# Nanobody design against a DUF5376 family protein

A tryptophan in a short helical stretch is the most distinctive residue of this site on a DUF5376 family protein from Pseudomonadota. The binder is a 115-residue nanobody, numbered sequentially rather than by an antibody scheme. All structures and binding outcomes here are computed predictions, and none has been measured.

Target sequence: MEIKFTTRFVEVWHKRIHDIEFEYNTEPINALYCYLRELSYNLEFAKEILSQLDSNKLFDIDFSSSYWGVDITDDKFKIYSLMDENDTENQTTLTKHEFRTVIFEWIAFLKNPPNEGYEKLVSMN

Starting nanobody: QVQLVESGGGLVQAGGSLRLSCAASGFRLVYYDTAWYRQAPGKEREWVAAIQGFGGTTKYADSVKGRFTISRDNAKNTVYLQMNSLKPEDTAVYYCYVEGRNSYWGQGTQVTVSA

Predicted structure:
């Protein structure tokens, strides 16, 4: 799966933000999209997640955001809606490698200003 | 099949109140930012108020601060605009706008404030 990190002008807040485009756009809801968007409002939490992924210890924090749960079973990271836990169509399951890859690349992307034309293609295998 | 349907507009005397509703279908409002815009005849569409999807932070145009309140009922998947102390200058078609990957607009609801 390929994803594109990009930027978008948000009329509501009159500013440009970091954004994500997926190869297969399945609007209106994509769990990974919404989770990453929420992490962009809390970069320190995103960095802590990455630190935990790299530690080789039992995870010491909950990876869930305010609106998106993260269930970890073996090597599977399931992202699901906390607002509607029965909505199985709006779930994303990633391997640990895939989850770490997207979090690492998202953090790196967020460190630069969201200027027009700022993009990165990310492959998660 | 994303739809936004505004309601609650009408004719009201200056100093009165109205409550606009924007009911969404085909998606959940809590995942997106929502705004009210308005357009008076012969004028450009202008932003009025916004509510953030995550966190629920609100923001208002200076012309409506203290008089208008935006809110969201997640169970009803509806955003509201409570408009108090209405003035003739508030006369416009009011539009619900949702900002996801695409821009979604409602059909608009007319608010008319008589002197």
């Amino acid at each position: 799966m390929e994803i594109k990190f990009t930027t978008r002008f948000v009329e509501v807040w009159h500013k440009r933000i970091h954004d994500i485009e997926f190869e297969y756009n399945t609007e209106p809801i994509n769990a990974l999209y919404c989770y990453l968007r929420e992490l962009s409002y809390n970069l320190e939490f995103a960095k802590e997640i990455l630190s935990q992924l790299d530690s080789n210890k039992l995870f010491d924090i909950d990876f869930s955001s305010s609106y998106w749960g993260v269930d970890i079973t073996d090597d599977k990271f399931k992202i699901y809606s906390l607002m509607d836990e029965n909505d199985t169509e709006n779930q994303t399951t990633l391997t640990k490698h895939e989850f770490r890859t997207v979090i690492f690349e998202w953090i790196a992307f967020l460190k630069n200003p969201p200027n027009e034309g700022y993009e990165k293609l990310v492959s998660m295998n | 099949q994303v739809q936004l349907v505004e309601s609650g507009g009408g004719l009201v005397q200056a100093g009165g109140s109205l409550r606009l509703s924007c009911a969404a279908s085909g998606f959940r409002l809590v995942y997106y930012d929502t705004a009210w815009y308005r357009q008076a005849p012969g004028k450009e569409r202008e932003w009025v108020a916004a509510i953030q999807g995550f966190g629920g932070t609100t923001k208002y145009a200076d012309s409506v601060k203290g008089r208008f309140t935006i809110s969201r009922d997640n169970a009803k998947n509806t955003v509201y605009l409570q408009m108090n102390s209405l003035k003739p200058e508030d006369t416009a078609v009011y539009y619900c706008y949702v900002e996801g990957r695409n821009s979604y607009w409602g059909q608009g609801t007319q608010v008319t404030v008589s002197a």

At the start, the binder's Asp33, Gln52 and Lys59 meet that tryptophan, target Trp13. Binder Tyr31 lies against target Cys34 and Trp68, Phe54 against target Glu38 and Tyr67, and CDR3 reaches target Arg8 and Glu27. Each round tests a binder mutation against the parent sequence, the best design up to that point.

Round 1. With Thr34Ile in CDR1, predicted association is on par with the parent sequence. Neither side chain makes steady contact with the target. Binder Arg101 loses contact with target Glu21, and binder Tyr104 its hydrogen bond to target Glu27, at no evident net cost. The mutation is set aside.

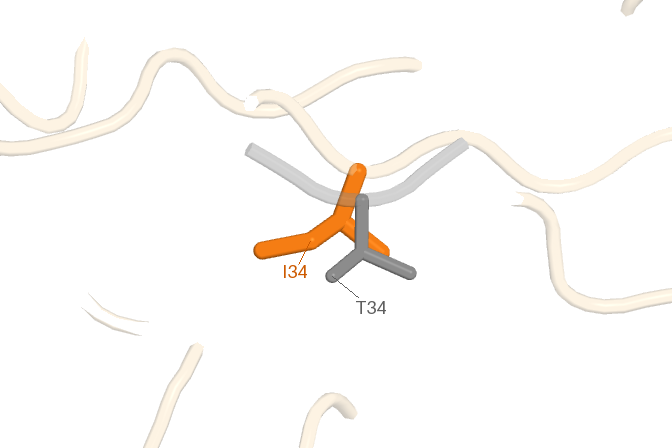
Thr34Ile, with the old side chain gray, the new one orange and no target residue (blue in these close-ups) near enough to draw. Each close-up shows one of several predicted models, with close polar atoms joined by dashes; only those that persist from model to model count as bonds in the text.

Round 2. Gly53Ala in CDR2 is predicted to favor binding strongly. Glycine grazes target Tyr67, whereas alanine grazes target Arg37 and Tyr41. Binder Asp33 and Trp47 gain contacts with target Val12, the latter a hydrogen bond to its backbone, and binder Glu99 reaches target Glu11. Contacts from binder Phe27 to target Pro28 and Tyr104 to target Glu27 disappear. The methyl group may restrict the loop and reseat the binder. Ala53 joins the parent sequence.

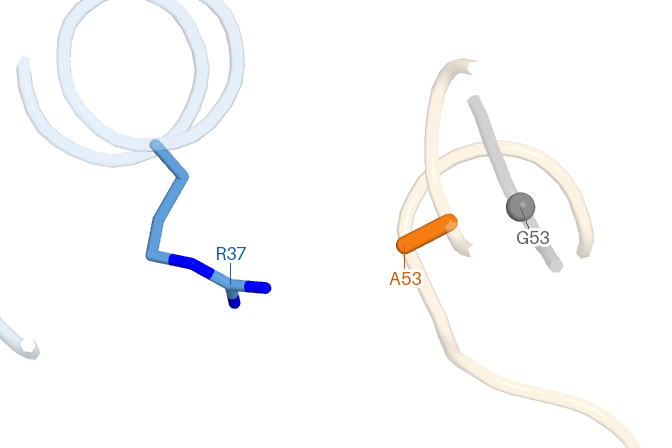
Gly53Ala beside target Arg37.

Round 3. Introducing Lys59Ile into CDR2 impairs predicted binding. Both side chains rest against target Trp13, but binder Trp47 loses its hydrogen bond to the target Val12 backbone. Long, flexible lysine may fit along the indole ring better than branched isoleucine. Lys59 stays.

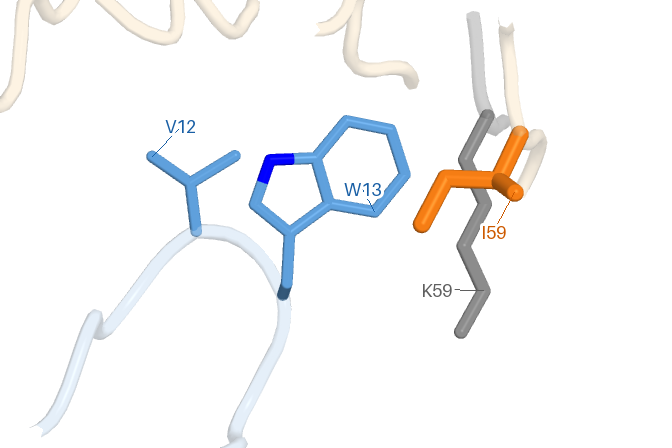
Lys59Ile with target Val12 and Trp13.

Round 4. Thr34Ile, now alongside Ala53, is computed to be stabilizing for binding. Both residues only brush target Val12, so contacts do not explain the gain. This position usually faces a nanobody's core, where isoleucine could support CDR1 in a way that pays off only once Ala53 is present. Ile34 is carried forward.

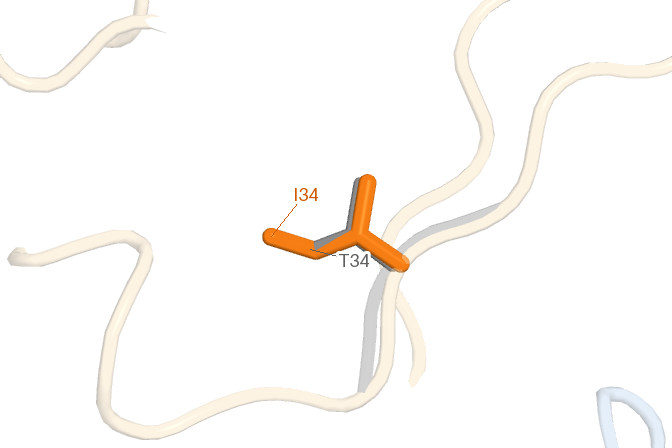
Thr34Ile, with no target residue near enough to draw.

Round 5. With Gln52Phe in CDR2, the modelled grip on the target loosens sharply. Glutamine fits against target Trp13 and Tyr41, while the variant yields no reliable complex whose contacts can be read. A rigid ring may be too bulky beside these aromatics. Gln52 stays.

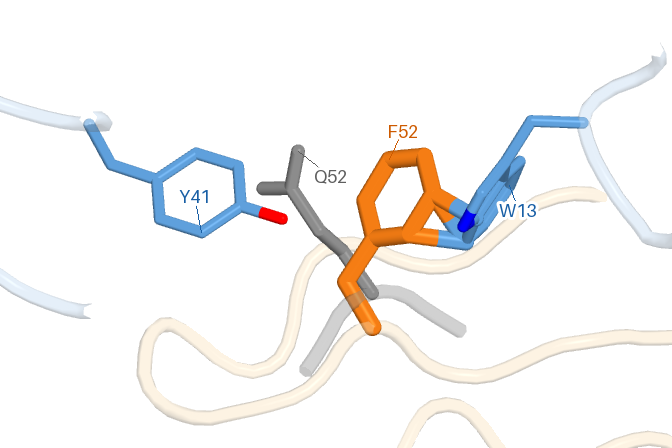
Gln52Phe with target Trp13 and Tyr41.

Round 6. For the binder carrying Gly56Thr in CDR2, expected association matches the parent sequence. Neither residue holds a contact with the target, so the added side chain probably has little to do. The mutation is not kept.

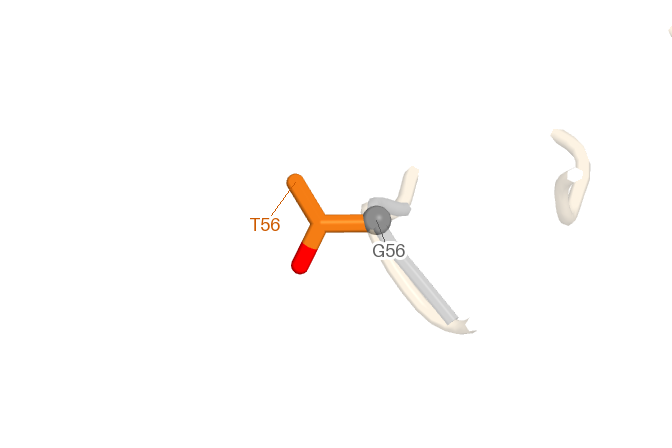
Gly56Thr, with no target residue in drawing range.

Round 7. Applied to the parent sequence, Gly55Thr in CDR2 favors binding in the prediction. Glycine has no steady partner, but threonine settles against target Tyr41, and binder Val30 gains contact with target Met83. Covering more of the tyrosine ring plausibly supplies the benefit. Thr55 is carried forward.

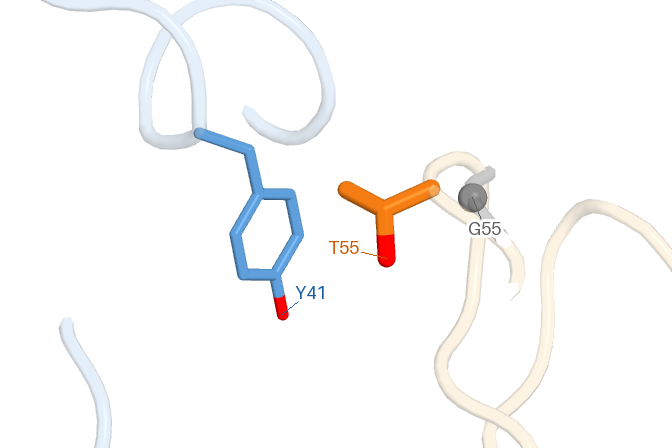
Gly55Thr beside target Tyr41.

Round 8. Ala50Ser in CDR2 is predicted to impair binding. Serine keeps alanine's contact with target Trp13 and adds a hydrogen bond to the target Val12 backbone. However, binder Trp47 loses its bond to that backbone, and binder Arg101 leaves target Tyr33. The hydroxyl may simply displace an existing partner while making a greasy spot more polar. Ala50 stays.

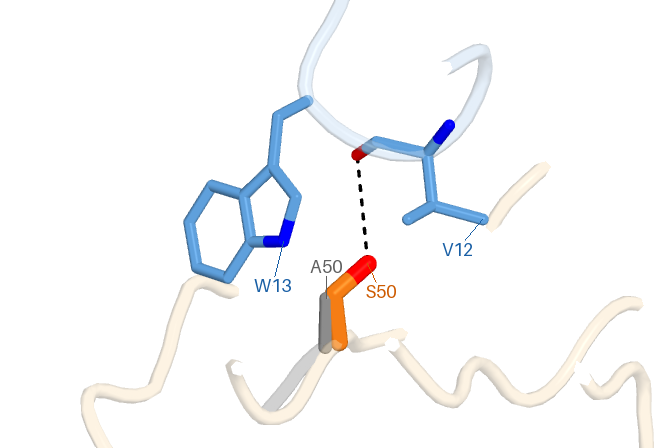
Ala50Ser with target Val12 and Trp13.

Round 9. For Phe54Val in CDR2, the computed verdict is strongly destabilizing for binding. Phenylalanine spans target Cys34, Arg37, Glu38 and Tyr41, while valine reaches only Glu38 and Tyr41. Binder Tyr31 gains a hydrogen bond to target Trp68, but the links from binder Arg28, Val30 and Trp47 to target Asp84, Met83 and Val12, respectively, are lost. Valine seems too small to cover this helix face. Phe54 stays.

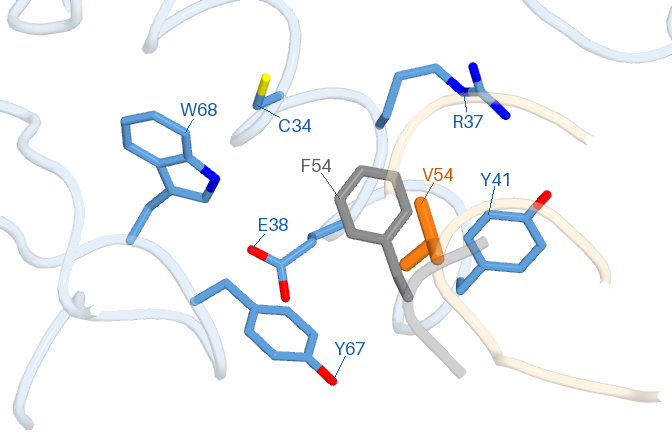
Phe54Val among target Cys34, Arg37, Glu38, Tyr41, Tyr67 and Trp68.

Round 10. With Ile34Ser in CDR1, the predicted grip loosens. Both residues merely skim target Val12, but neighboring binder Asp33 loses contact with target Val10. As in round 4, this suggests that a larger hydrophobic side chain helps position the loop from behind. Ile34 stays.

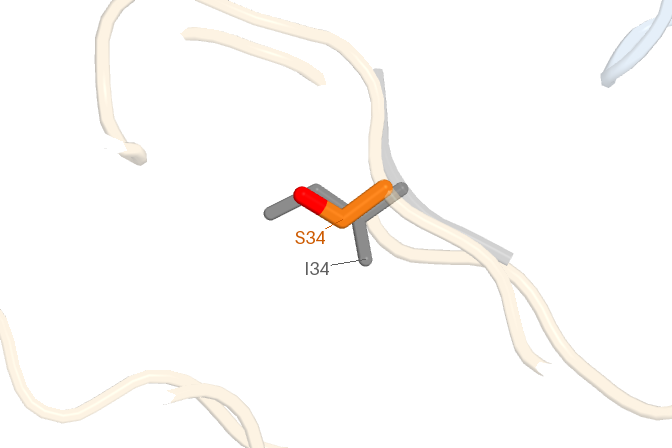
Ile34Ser, with no target residue close enough to show.

Round 11. For the binder carrying Tyr31Trp in CDR1, predicted association is disfavored relative to the parent sequence. Tryptophan retains tyrosine's contacts with target Cys34 and Trp68 and adds target Ile29, while the backbone of binder Phe54 gains a hydrogen bond to target Tyr67. The salt bridge from binder Arg28 to target Asp84 breaks, perhaps because the larger ring shifts the loop. Tyr31 stays.

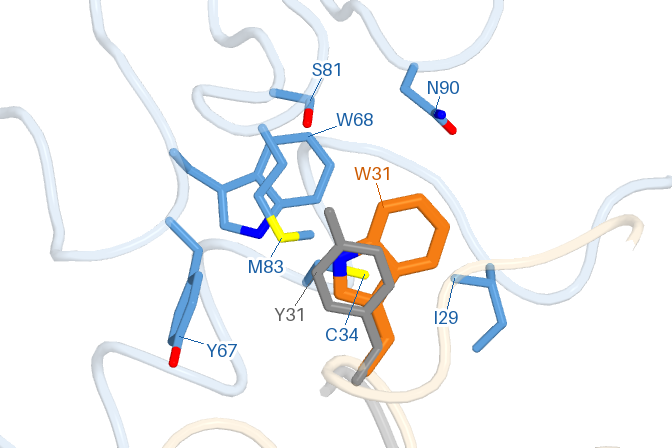
Tyr31Trp among target Ile29, Cys34, Tyr67, Trp68, Ser81, Met83 and Asn90.

Round 12. Thr57Met in CDR2 is binding-neutral in the model. Methionine lies against target Trp13, which threonine only grazes. The cost of ordering a flexible side chain may offset the added contact. Thr57 stays.

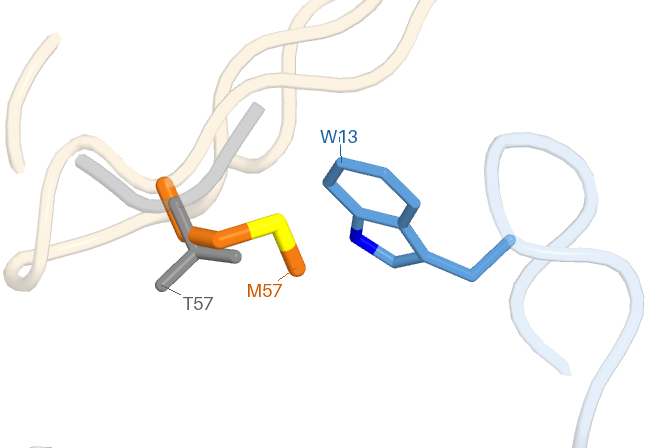
Thr57Met beside target Trp13.

Round 13. Introducing Ile51Lys into CDR2 severely impairs predicted binding. Either residue has only slight contact with target Trp13, yet binder Arg28 loses its salt bridge to target Asp84, and binder Trp47 and Asn74 lose their hydrogen bonds to target Val12 and Tyr67. A charge at this normally buried position probably disturbs the loop's support. Ile51 stays.

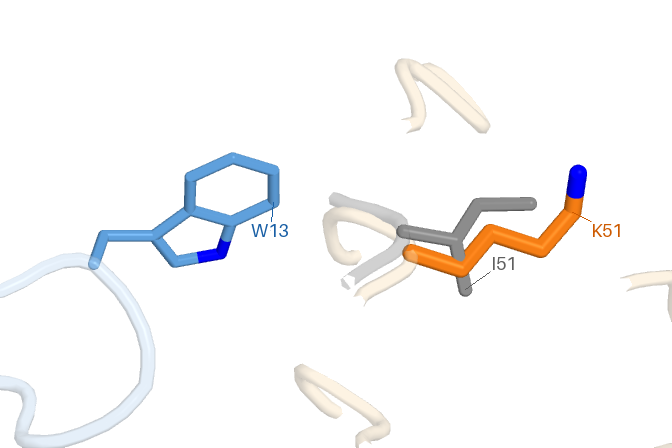
Ile51Lys near target Trp13.

Round 14. Asp33Leu in CDR1 is computed to be highly destabilizing for binding. Aspartate nestles against target Val10, Val12 and Trp13 and hydrogen bonds to the tryptophan. With leucine, the binder cannot be placed with confidence. Despite the hydrophobic neighbors, this spot appears to need a compact hydrogen bond acceptor. Asp33 stays.

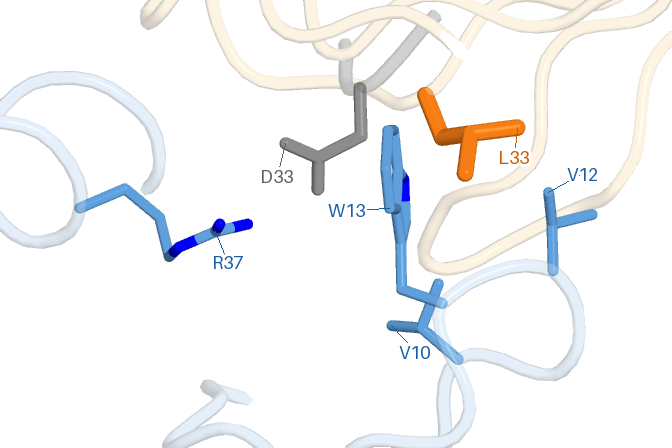
Asp33Leu with target Val10, Val12, Trp13 and Arg37.

Round 15. With Gly100Ala in CDR3, the expected grip loosens. The glycine backbone hydrogen bonds to target Arg8, which alanine only brushes, and binder Arg101 loses contact with target Tyr33. The loop may need glycine's backbone freedom or its lack of bulk. Gly100 stays.

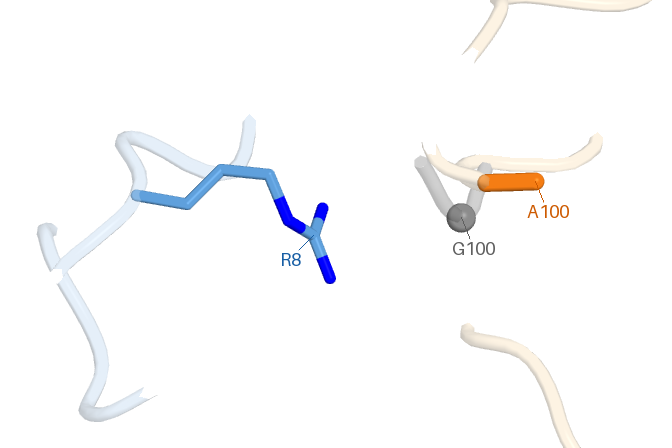
Gly100Ala beside target Arg8.

Round 16. With Asn102Gly in CDR3, modelled association falls below that of the parent sequence. Asparagine hydrogen bonds to target Glu27, whereas glycine has no steady contact. The missing bond and a floppier loop are both plausible causes. Asn102 stays.

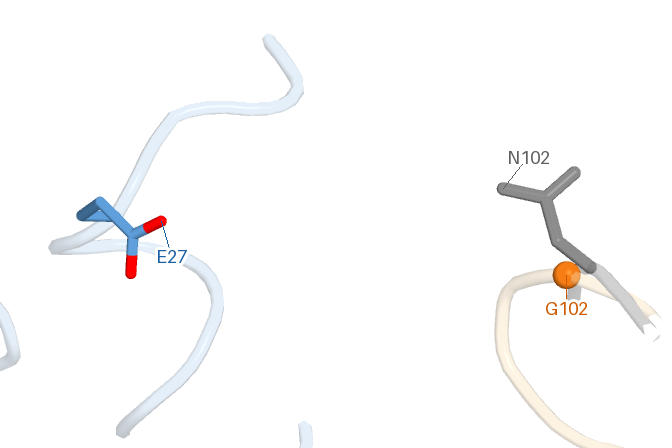
Asn102Gly beside target Glu27.

Round 17. Applied to the parent sequence, Arg101Glu in CDR3 is predicted to disfavor binding. Arginine hydrogen bonds to the backbone of target Ile20 and lies along target Glu21 and Tyr33. Glutamate gives these up and just grazes target Pro28. Nearby target Asp19 and Glu21 likely repel the reversed charge. Arg101 stays.

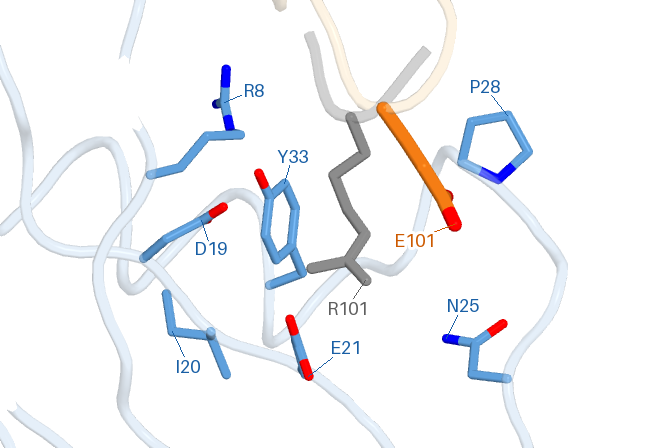
Arg101Glu among target Arg8, Asp19, Ile20, Glu21, Asn25, Pro28 and Tyr33.

Round 18. Tyr104Phe in CDR3 has no appreciable effect on predicted binding. Tyrosine's faint contact with target Glu27 disappears, as does binder Val30's contact with target Met83. Neither seems to contribute much. Tyr104 stays.

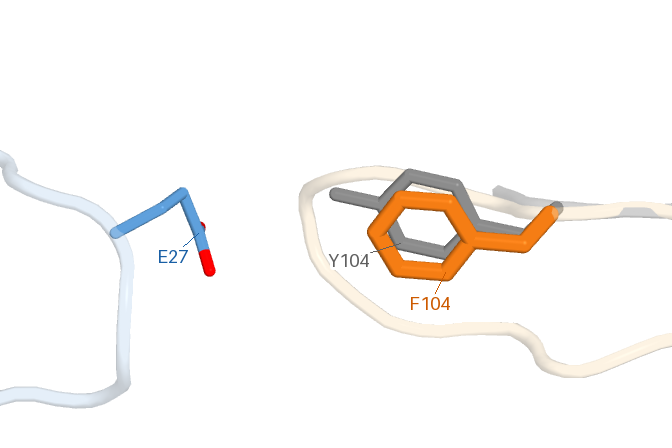
Tyr104Phe near target Glu27.

Round 19. For Gly100Arg in CDR3, the computed verdict is strongly destabilizing for binding. Arginine forms a salt bridge with target Glu27, and binder Tyr31 gains a hydrogen bond to target Ser81. The backbone bond to target Arg8 is lost, however, along with contacts from binder Val30 to target Met83 and Arg101 to target Tyr33. Together with round 15, this suggests that the loop accommodates a side chain here poorly. Gly100 stays.

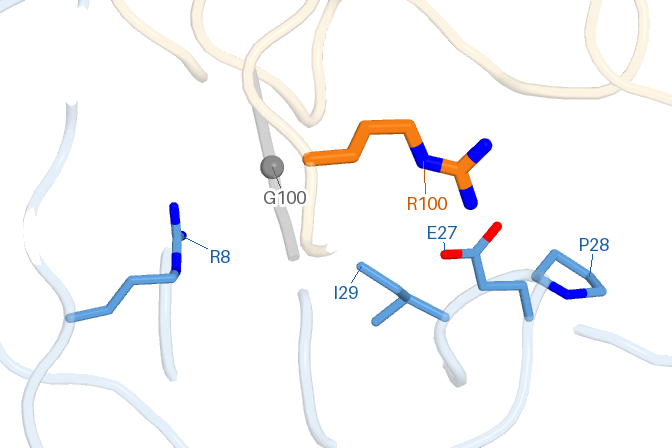
Gly100Arg with target Arg8, Glu27, Pro28 and Ile29.

The best design overall comes from round 7 and carries Thr34Ile, Gly53Ala and Gly55Thr. It is predicted to bind far better than the starting nanobody, with a confidently modelled interface.

Final nanobody: QVQLVESGGGLVQAGGSLRLSCAASGFRLVYYDIAWYRQAPGKEREWVAAIQAFTGTTKYADSVKGRFTISRDNAKNTVYLQMNSLKPEDTAVYYCYVEGRNSYWGQGTQVTVSA

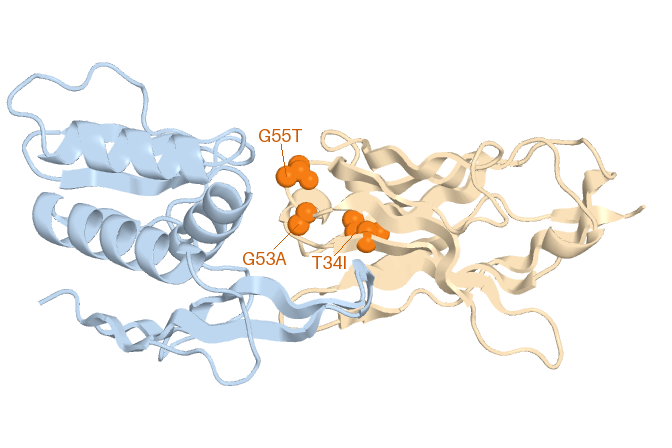
The final complex, with the target pale blue, the binder pale orange and side chains that differ from the start as orange spheres.

Around target Val12 and Trp13, the predictions favor a compact acceptor at binder position 33, a small nonpolar Ala50, a slender Gln52 and a long Lys59, with Trp47 bonded to the target backbone. On the target helix from Cys34 to Tyr41, they favor a broad aromatic ring at binder position 54 and threonine at 55. Binder Tyr31 suits target Cys34 and Trp68 better than tryptophan does. Alanine at binder position 53 and hydrophobic isoleucines at 34 and 51 appear to help by shaping the loops.

In CDR3, the predictions favor Gly100 against target Arg8, a positive Arg101 near target Glu21 and a hydrogen-bonding Asn102 for target Glu27. Binder positions 56, 57 and 104 tolerate the changes tried. They disfavor added bulk at 31, 52 and 100, a smaller residue at 54, leucine at 33, serine at 34 or 50, and a charge at 51. A new hydrogen bond or salt bridge offers no predicted gain in these rounds when it comes at the cost of the existing fit around target Val12 or Arg8.